Editing a nanobody against a putative RelE-like toxin

An isoleucine flanked by lysines on a helix marks this site on a putative RelE-like toxin protein from Acetobacter. The binder is a nanobody, a single antibody domain with three variable loops (CDR1 to CDR3) on a supporting framework. All structures and outcomes here are computed, and none comes from an assay.

Target sequence: MSLYSVDMLDAAKKELAALPKTENNQIIKRLIKLQHNPHIPALALSGNLAGCYEIKLRTAGIRAVYSVDDGKMTLLVIAIGKRERKQVYKTASDRFNE

Starting nanobody: EVQLVESGGGLVQPGGSLRLSCAASGYTVSTRHNGWYRQAPGKGREFVAAILDDGSTPYADSVKGRFTISRDNSKNTVYLQMNSLRAEDTAVYYCAAFDVGSVNPAYWGQGTQVTVSS

The predicted pose of the binder on its target:
């Protein structure tokens, strides 16, 4: 089976649930497509988030950060939030590196 | 209990069309995300199309423009219209229902075989 399972940190689940329905469904749509191949070079992050990727909802200014465990065939959503003042990336870095 | 039953598969020539049906019970199709997936011999299961609870319809790039997912709420049924079929579309096609509020398929049908061969 070539589908990755999607898992989410509890905090990311709460962040997804807090999004307006339109943005929630946009994130879900993106995750559905990524389950086929979550390794997208153009989405790759660097620095403290090396090994992670991002989903961008450009109009809404929302980002979702995820990592991939090929051994478990799992895409793990780490953080979802506004890109504003890089807050989502700091939050994701803290969760990913703990 | 959620149940999904696919039908409509068969043998078809390249360029032909088929319409797959997925009769759902145990939930109302408009309340969840539903999808079609397929598995070719010797390969993993791959995403084909989904219809979200808001009616939006993402497609895999390989089928976009040729396949159309839809639903009929009065029949509690999800459809996949497949046009311009190609040999590489040969697979077992599975209907899936997602957990409420989830991106993961939780329930699967038994599958229906689609074979595209001259």
């Amino acid at each position: 089976m070539s589908l990755y399972s999607v898992d989410m940190l509890d905090a990311a689940k709460k962040e997804l649930a807090a999004l307006p329905k339109t943005e929630n469904n946009q994130i879900i749509k993106r995750l559905i497509k990524l389950q086929h191949n979550p390794h997208i070079p153009a989405l790759a992050l660097s620095g403290n988030l090396a090994g992670c990727y991002e989903i961008k909802l450009r109009t809404a200014g929302i980002r979702a950060v995820y990592s991939v465990d090929d051994g478990k065939m799992t895409l793990l959503v780490i953080a979802i939030g506004k890109r504003e003042r890089k807050q989502v990336y700091k939050t994701a870095s803290d969760r990913f590196n703990e | 209990e959620v149940q999904l039953v696919e039908s409509g598969g068969g043998l078809v020539q390249p360029g032909g069309s088929l319409r797959l049906s997925c009769a759902a019970s145990g939930y109302t199709v408009s309340t969840r995300h539903n999808g079609w997936y397929r598995q070719a011999p010797g390969k993993g299961r791959e995403f084909v199309a989904a219809i979200l609870d808001d009616g939006s319809t993402p497609y895999a790039d390989s089928v976009k423009g040729r396949f159309t997912i839809s639903r009929d709420n009065s029949k509690n049924t999800v459809y996949l219209q497949m046009n311009s079929l190609r040999a590489e579309d040969t697979a077992v096609y599975y209907c899936a229902a997602f957990d409420v509020g989830s991106v993961n398929p939780a329930y699967w049908g038994q599958g229906t075989q689609v074979t595209v061969s001259s």

Numbering runs sequentially along each chain, without an antibody scheme. At the start, the binder's F47 and F98 rest on that isoleucine, target I32. CDR2 lies against target N25 and K29, while CDR3 reaches target V6, I28, L31 and Q35. Every edit is in the binder, and each mutant is compared with the parent, the best design up to that point.

1. What does G101L do in CDR3? Prediction: The edit is predicted to be tolerated, and the parent stays. Neither glycine nor leucine holds a steady contact with the target, so the added hydrophobic bulk seems to have nothing to rest on.

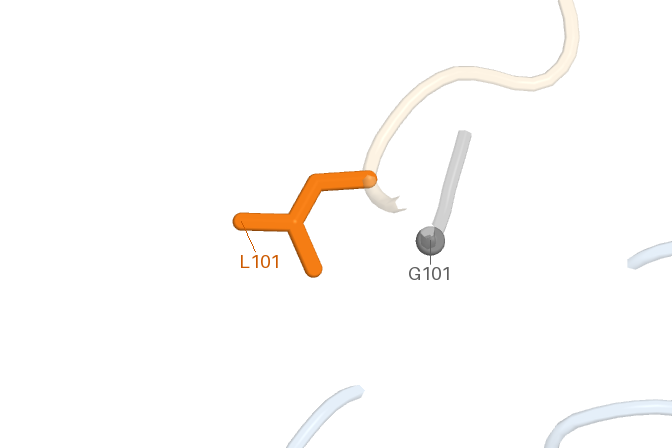
G101L, with no target residue near enough to draw; close-ups show old side chains in gray, new ones in orange and target residues in blue. Throughout, dashed lines are the polar contacts of just the one model drawn; only those that persist from model to model count as bonds in the text.

2. How does P58D in CDR2 fare? Prediction: Predicted binding is much stronger, and this mutant becomes the parent. Proline only packs against target K29. Aspartate keeps that contact, adds packing on target K33 and forms a salt bridge with it. Binder S56 and the backbone of binder Y59 also gain hydrogen bonds to target K29 and K33, respectively. A negative charge probably suits these lysines, and removing proline may let the backbone settle closer.

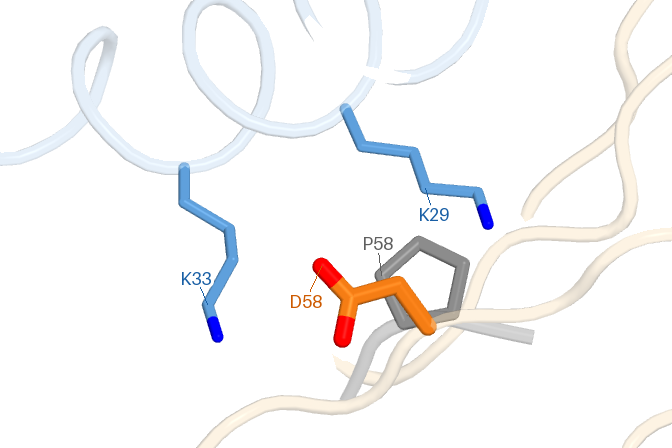
P58D beside target K29 and K33.

3. What happens with L52N and D54N together in CDR2? Prediction: The pair is predicted to be severely damaging and is dropped. In the parent, L52 packs against target N25, I28 and K29, and D54 hydrogen-bonds to target N25. The mutant cannot be placed reliably on the target, so its contacts are unknown, and this comparison cannot separate the edits.

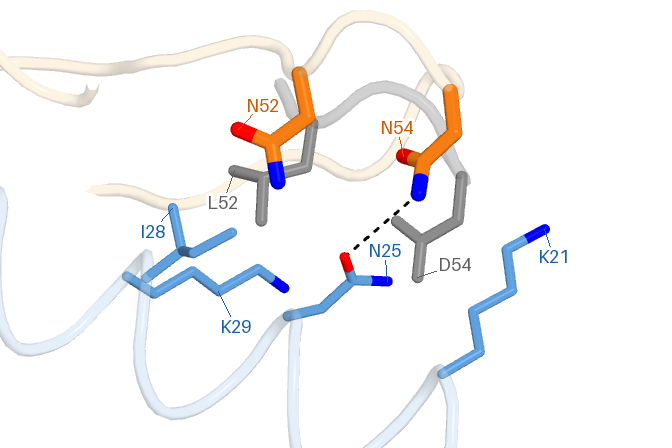
L52N and D54N with target K21, N25, I28 and K29.

4. What about D54G in CDR2? Prediction: Predicted affinity is higher, and the edit carries forward. Glycine gives up the hydrogen bond to target N25, and binder D53 loses its bonds to target K21 and N25, while binder V103 gains packing on target I32. These contacts do not readily explain the gain, though a more flexible loop might shift how the binder sits.

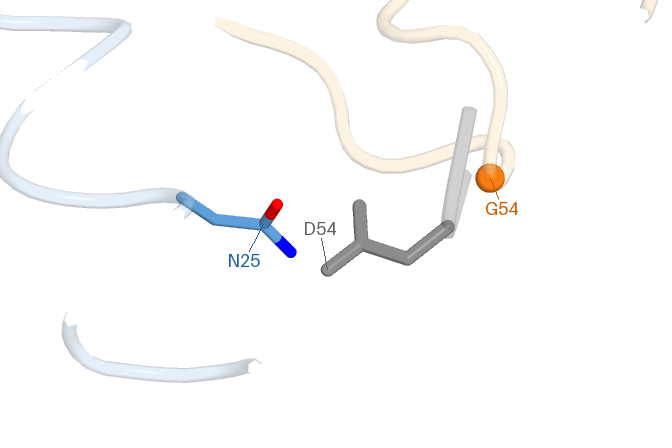
D54G near target N25.

5. How do G101L and S102Y fare together in CDR3? Prediction: This mutant is predicted to bind far more weakly and is set aside. Neither position touches the target steadily before or after, and binder H33 and F47 even gain contacts, so the contacts leave the loss unexplained. Two larger neighbors may disturb the loop's shape.

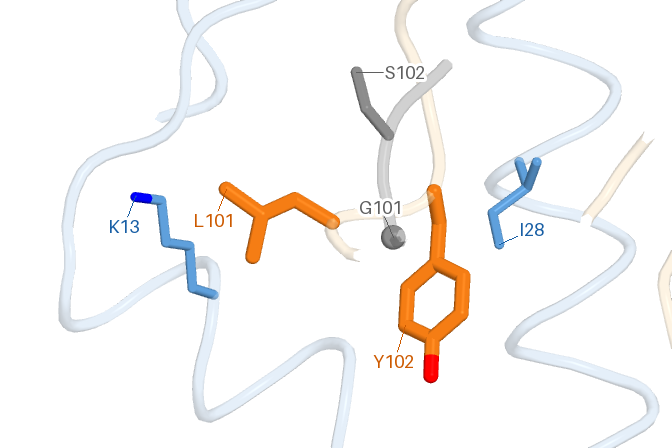
G101L and S102Y with target K13 and I28.

6. What if S102Y is paired with G54D? Prediction: The combination is computed to be unfavorable, so the parent stands. D54 regains its hydrogen bond to target N25 and binder D53 its bonds to target K21 and N25, while Y102 finds no steady partner. Binder T57, V103 and W108 lose contacts with target K29, I28 and L3, respectively. Either edit could contribute.

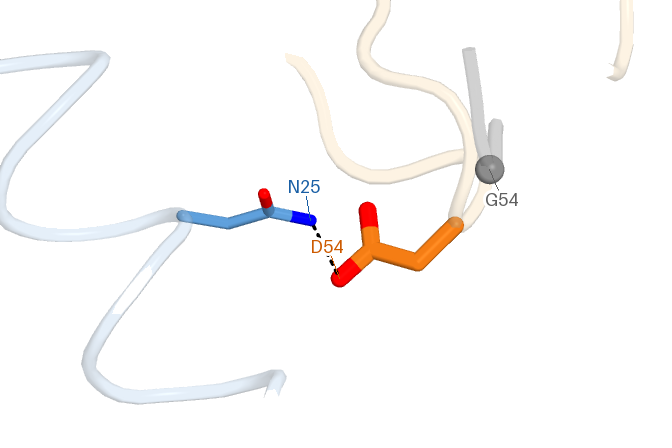
G54D near target N25.

7. What does S102Y do alone? Prediction: Predicted binding is much weaker, and the edit is dropped. Serine has no steady target contact, whereas tyrosine packs against and hydrogen-bonds to target K13, outside the main site. Since all three mutants carrying Y102 fall behind, with or without that contact, the ring may fit poorly in this loop.

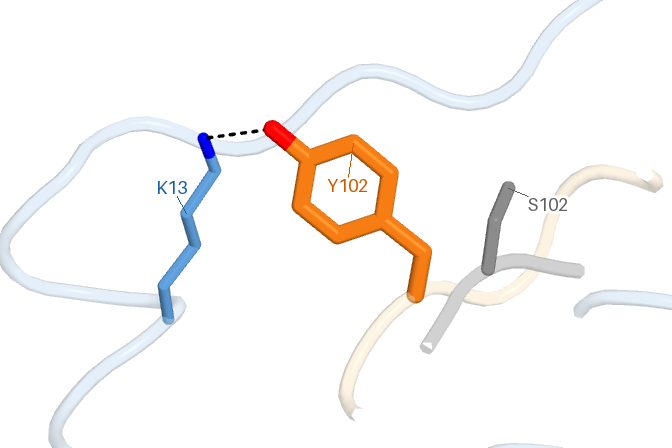
S102Y beside target K13.

8. How does L52D in CDR2 compare? Prediction: It is computed to be strongly unfavorable and is not kept. Leucine's packing on target N25, I28 and K29 gives way to a complex too uncertain to interpret. Despite the nearby lysine, this position probably needs a hydrophobic side chain, since a charge pressed against isoleucine loses its favorable contact with water.

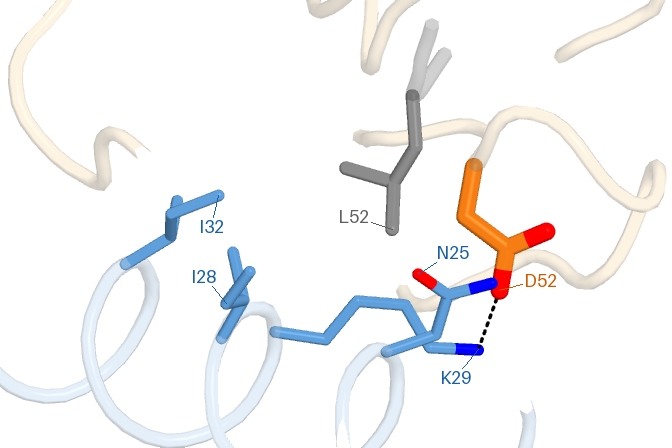
L52D with target N25, I28, K29 and I32.

9. What is the effect of S56A in CDR2? Prediction: Predicted affinity is about the same, and the parent stays. Serine hydrogen-bonds to target K29, while alanine only grazes target N25 and K29. That bond seems to add little, perhaps because water can replace it.

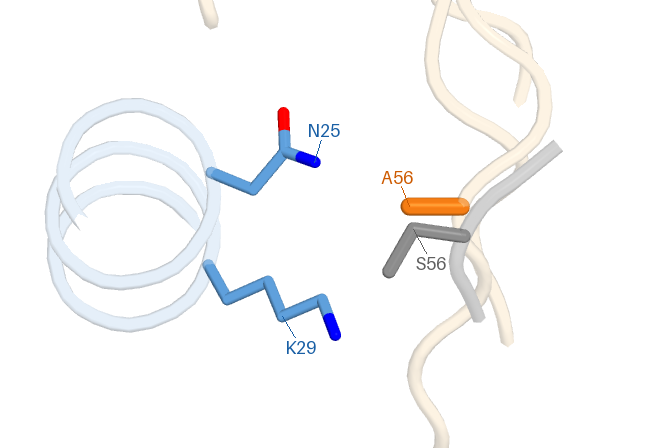
S56A near target N25 and K29.

10. What follows from N104S in CDR3? Prediction: The edit is predicted to be severely damaging and is discarded. Asparagine packs on target S5 and V6 and hydrogen-bonds to both the backbone of target V6 and to target Q35. Serine keeps only the backbone bond. The longer amide probably matters because it spans the target's strand and helix.

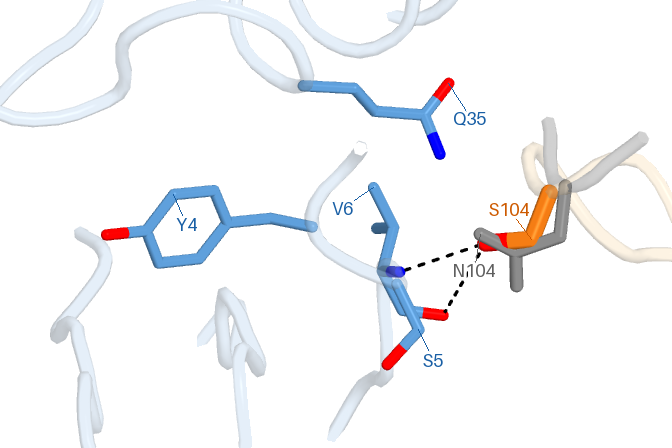
N104S with target Y4, S5, V6 and Q35.

11. How do G54D in CDR2 and G101L in CDR3 combine? Prediction: Predicted affinity is lower, and the parent remains. Binder D53 and D54 recover their bonds to target K21 and N25, L101 finds no steady contact, and binder W108 leaves target L3. The loss plausibly reflects undoing D54G, since G101L alone is neutral in the starting design.

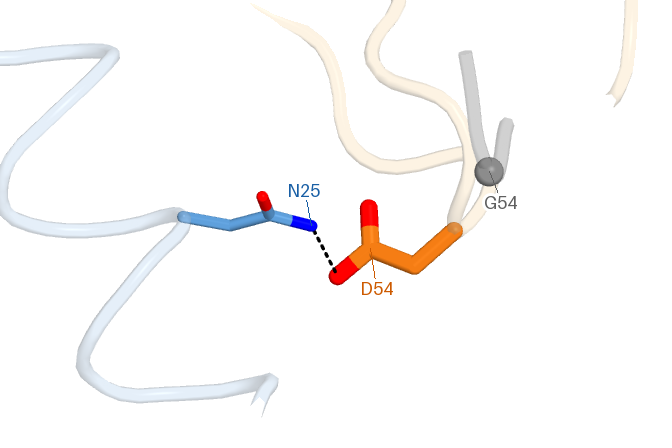
G54D beside target N25.

12. What about L52I in CDR2? Prediction: This mutant is predicted to bind more weakly and is not kept. Isoleucine still packs on target K29 but loses leucine's contacts with target N25 and I28. It is similarly hydrophobic but branches nearer the backbone, which suggests that shape and reach matter too.

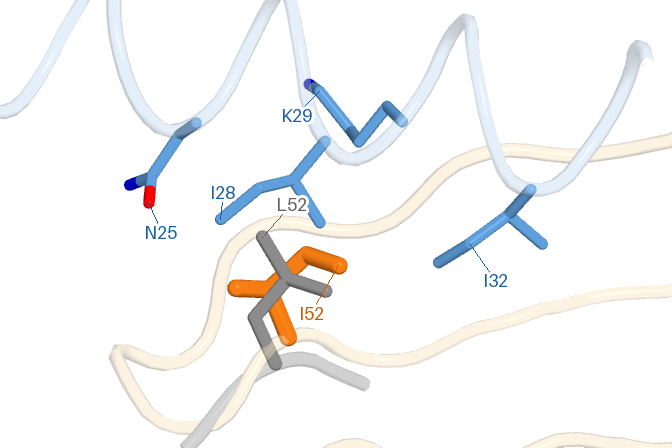
L52I with target N25, I28, K29 and I32.

13. What do F98W and V103A do together in CDR3? Prediction: The pair is computed to be unfavorable, leaving the parent in place. Tryptophan rests on target I32, as phenylalanine does. Valine touches target V6, I28, L31 and I32, whereas alanine touches target V6 and M8. Lost packing on the helix may be the cost, but neither edit is isolated here.

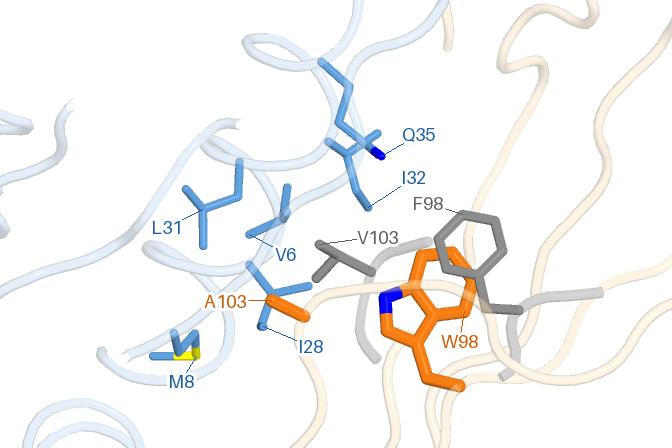
F98W and V103A with target V6, M8, I28, L31, I32 and Q35.

14. How does S56D in CDR2 fare? Prediction: It is predicted to be tolerated, with no change of parent. Serine's hydrogen bond to target K29 becomes a salt bridge with some packing. As alanine, serine and aspartate perform alike, this position appears to contribute little.

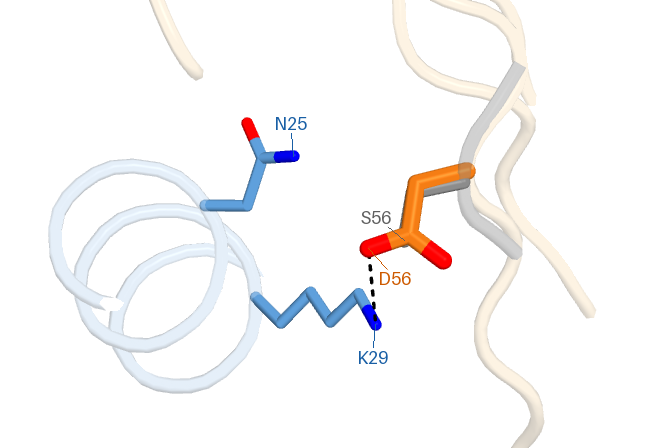
S56D near target N25 and K29.

15. What if F98W is paired with G54D? Prediction: Predicted binding is essentially unchanged, and the parent stays. W98 keeps the packing on target I32, and binder D53 and D54 regain their bonds to target K21 and N25. Binder V103 and N104 lose packing on target I32 and S5, respectively. Gains and losses may cancel, and the larger ring finds no additional partner.

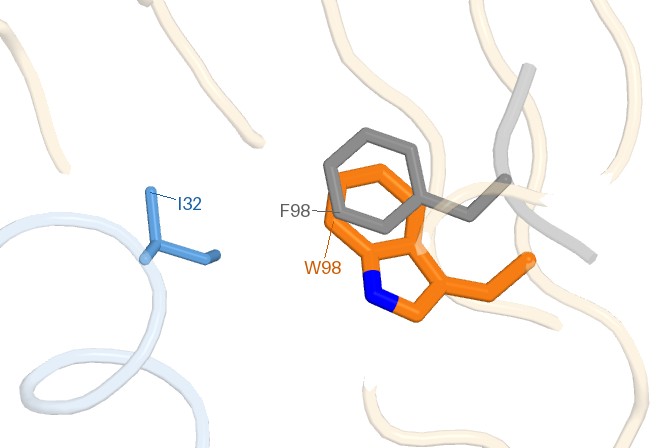
F98W beside target I32.

16. What if V103A is paired with G54D? Prediction: The combination is predicted to be advantageous and becomes the parent. Alanine keeps valine's packing on target L31 and I32 but gives up target V6 and I28. Binder D53 and D54 regain their bonds to target K21 and N25, and binder D58 packs on target K33. This mutant differs from the earlier parent, mutant 2, only by V103A, so alanine appears helpful when D54 is present. Its smaller size may let both loops seat well together.

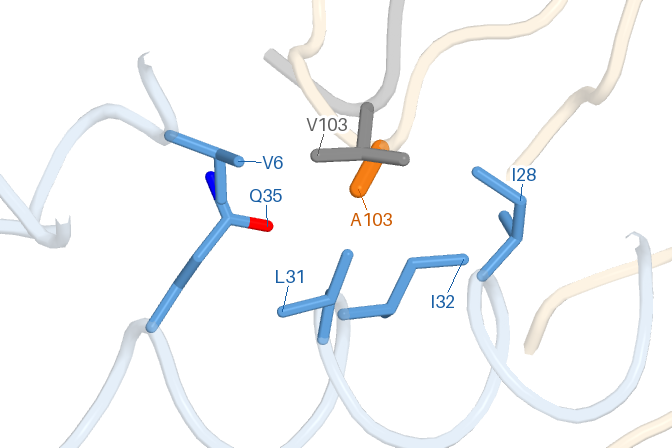
V103A with target V6, I28, L31, I32 and Q35.

17. What does L52N do alone in CDR2? Prediction: Predicted affinity is far lower, and the edit is dropped. Asparagine keeps only target K29 among leucine's three partners, and binder S56 loses its hydrogen bond to that lysine. A short polar side chain seems unable to cover target I28, which may also account for mutant 3.

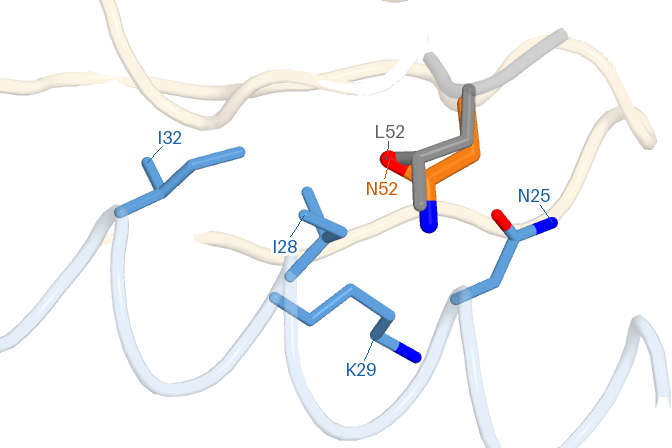
L52N with target N25, I28, K29 and I32.

18. How does H33V in CDR1 fare? Prediction: The mutant is predicted to bind much more weakly and is set aside. Histidine only brushes target N25 and I28, and valine only brushes target I28 and I32. Elsewhere some contacts appear, but binder D58, A103 and N104 lose contacts with target K33, I32 and Q35, respectively. The histidine may support the surrounding loops more than it grips the target.

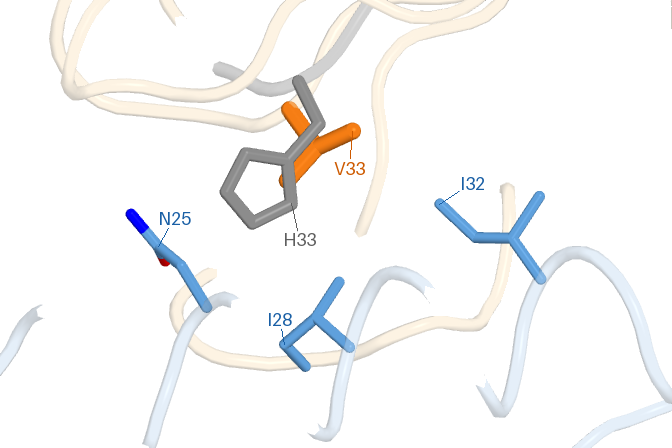
H33V with target N25, I28 and I32.

19. What is the effect of L52M in CDR2? Prediction: The edit is computed to be neutral, so the parent stays. Methionine keeps leucine's packing on target N25, I28 and K29 and adds target I32. A long, flexible hydrophobic chain seems to do the same job, with no clear benefit from the extra contact.

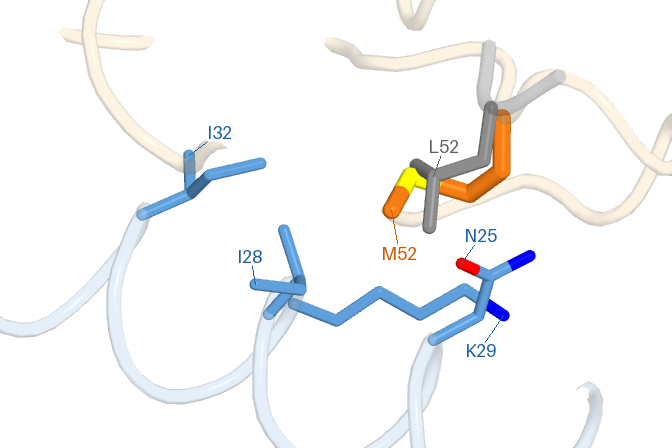
L52M with target N25, I28, K29 and I32.

The best design overall is mutant 16, which carries P58D and V103A, with position 54 back at aspartate. Its modelled interface is confident, and its predicted binding is much stronger than the starting design's.

Final nanobody: EVQLVESGGGLVQPGGSLRLSCAASGYTVSTRHNGWYRQAPGKGREFVAAILDDGSTDYADSVKGRFTISRDNSKNTVYLQMNSLRAEDTAVYYCAAFDVGSANPAYWGQGTQVTVSS

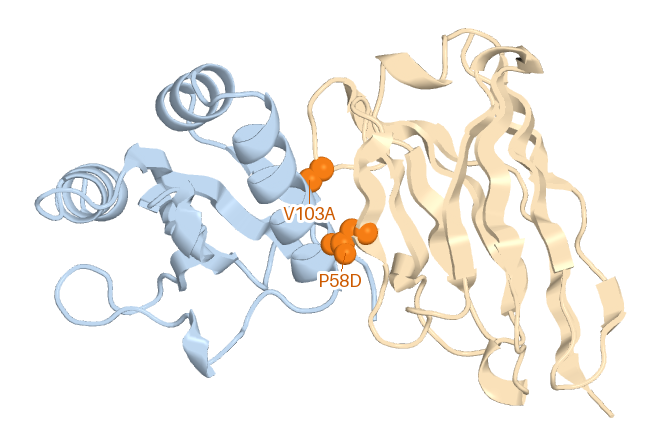
The final complex, with the target in pale blue, the binder in pale orange and side chains that differ from the start as orange spheres.

What does this target want from a binder? The predictions favor hydrophobic cover along its helix, with acidic partners for its lysines. Binder position 52 needs a hydrophobic side chain that reaches target I28, such as leucine or methionine. Aspartate at binder 58, pairing with target K33 alongside binder D61, gives the largest predicted gain. Binder F47 and F98 cover target I32, and alanine suits binder 103 when D54 is present. Binder N104 should stay to link target V6 and Q35, as should binder H33 despite its light contact. Binder 56 accepts each small residue tried. The predictions argue against aspartate, asparagine or isoleucine at binder 52, tyrosine at 102, serine at 104 and valine at 33.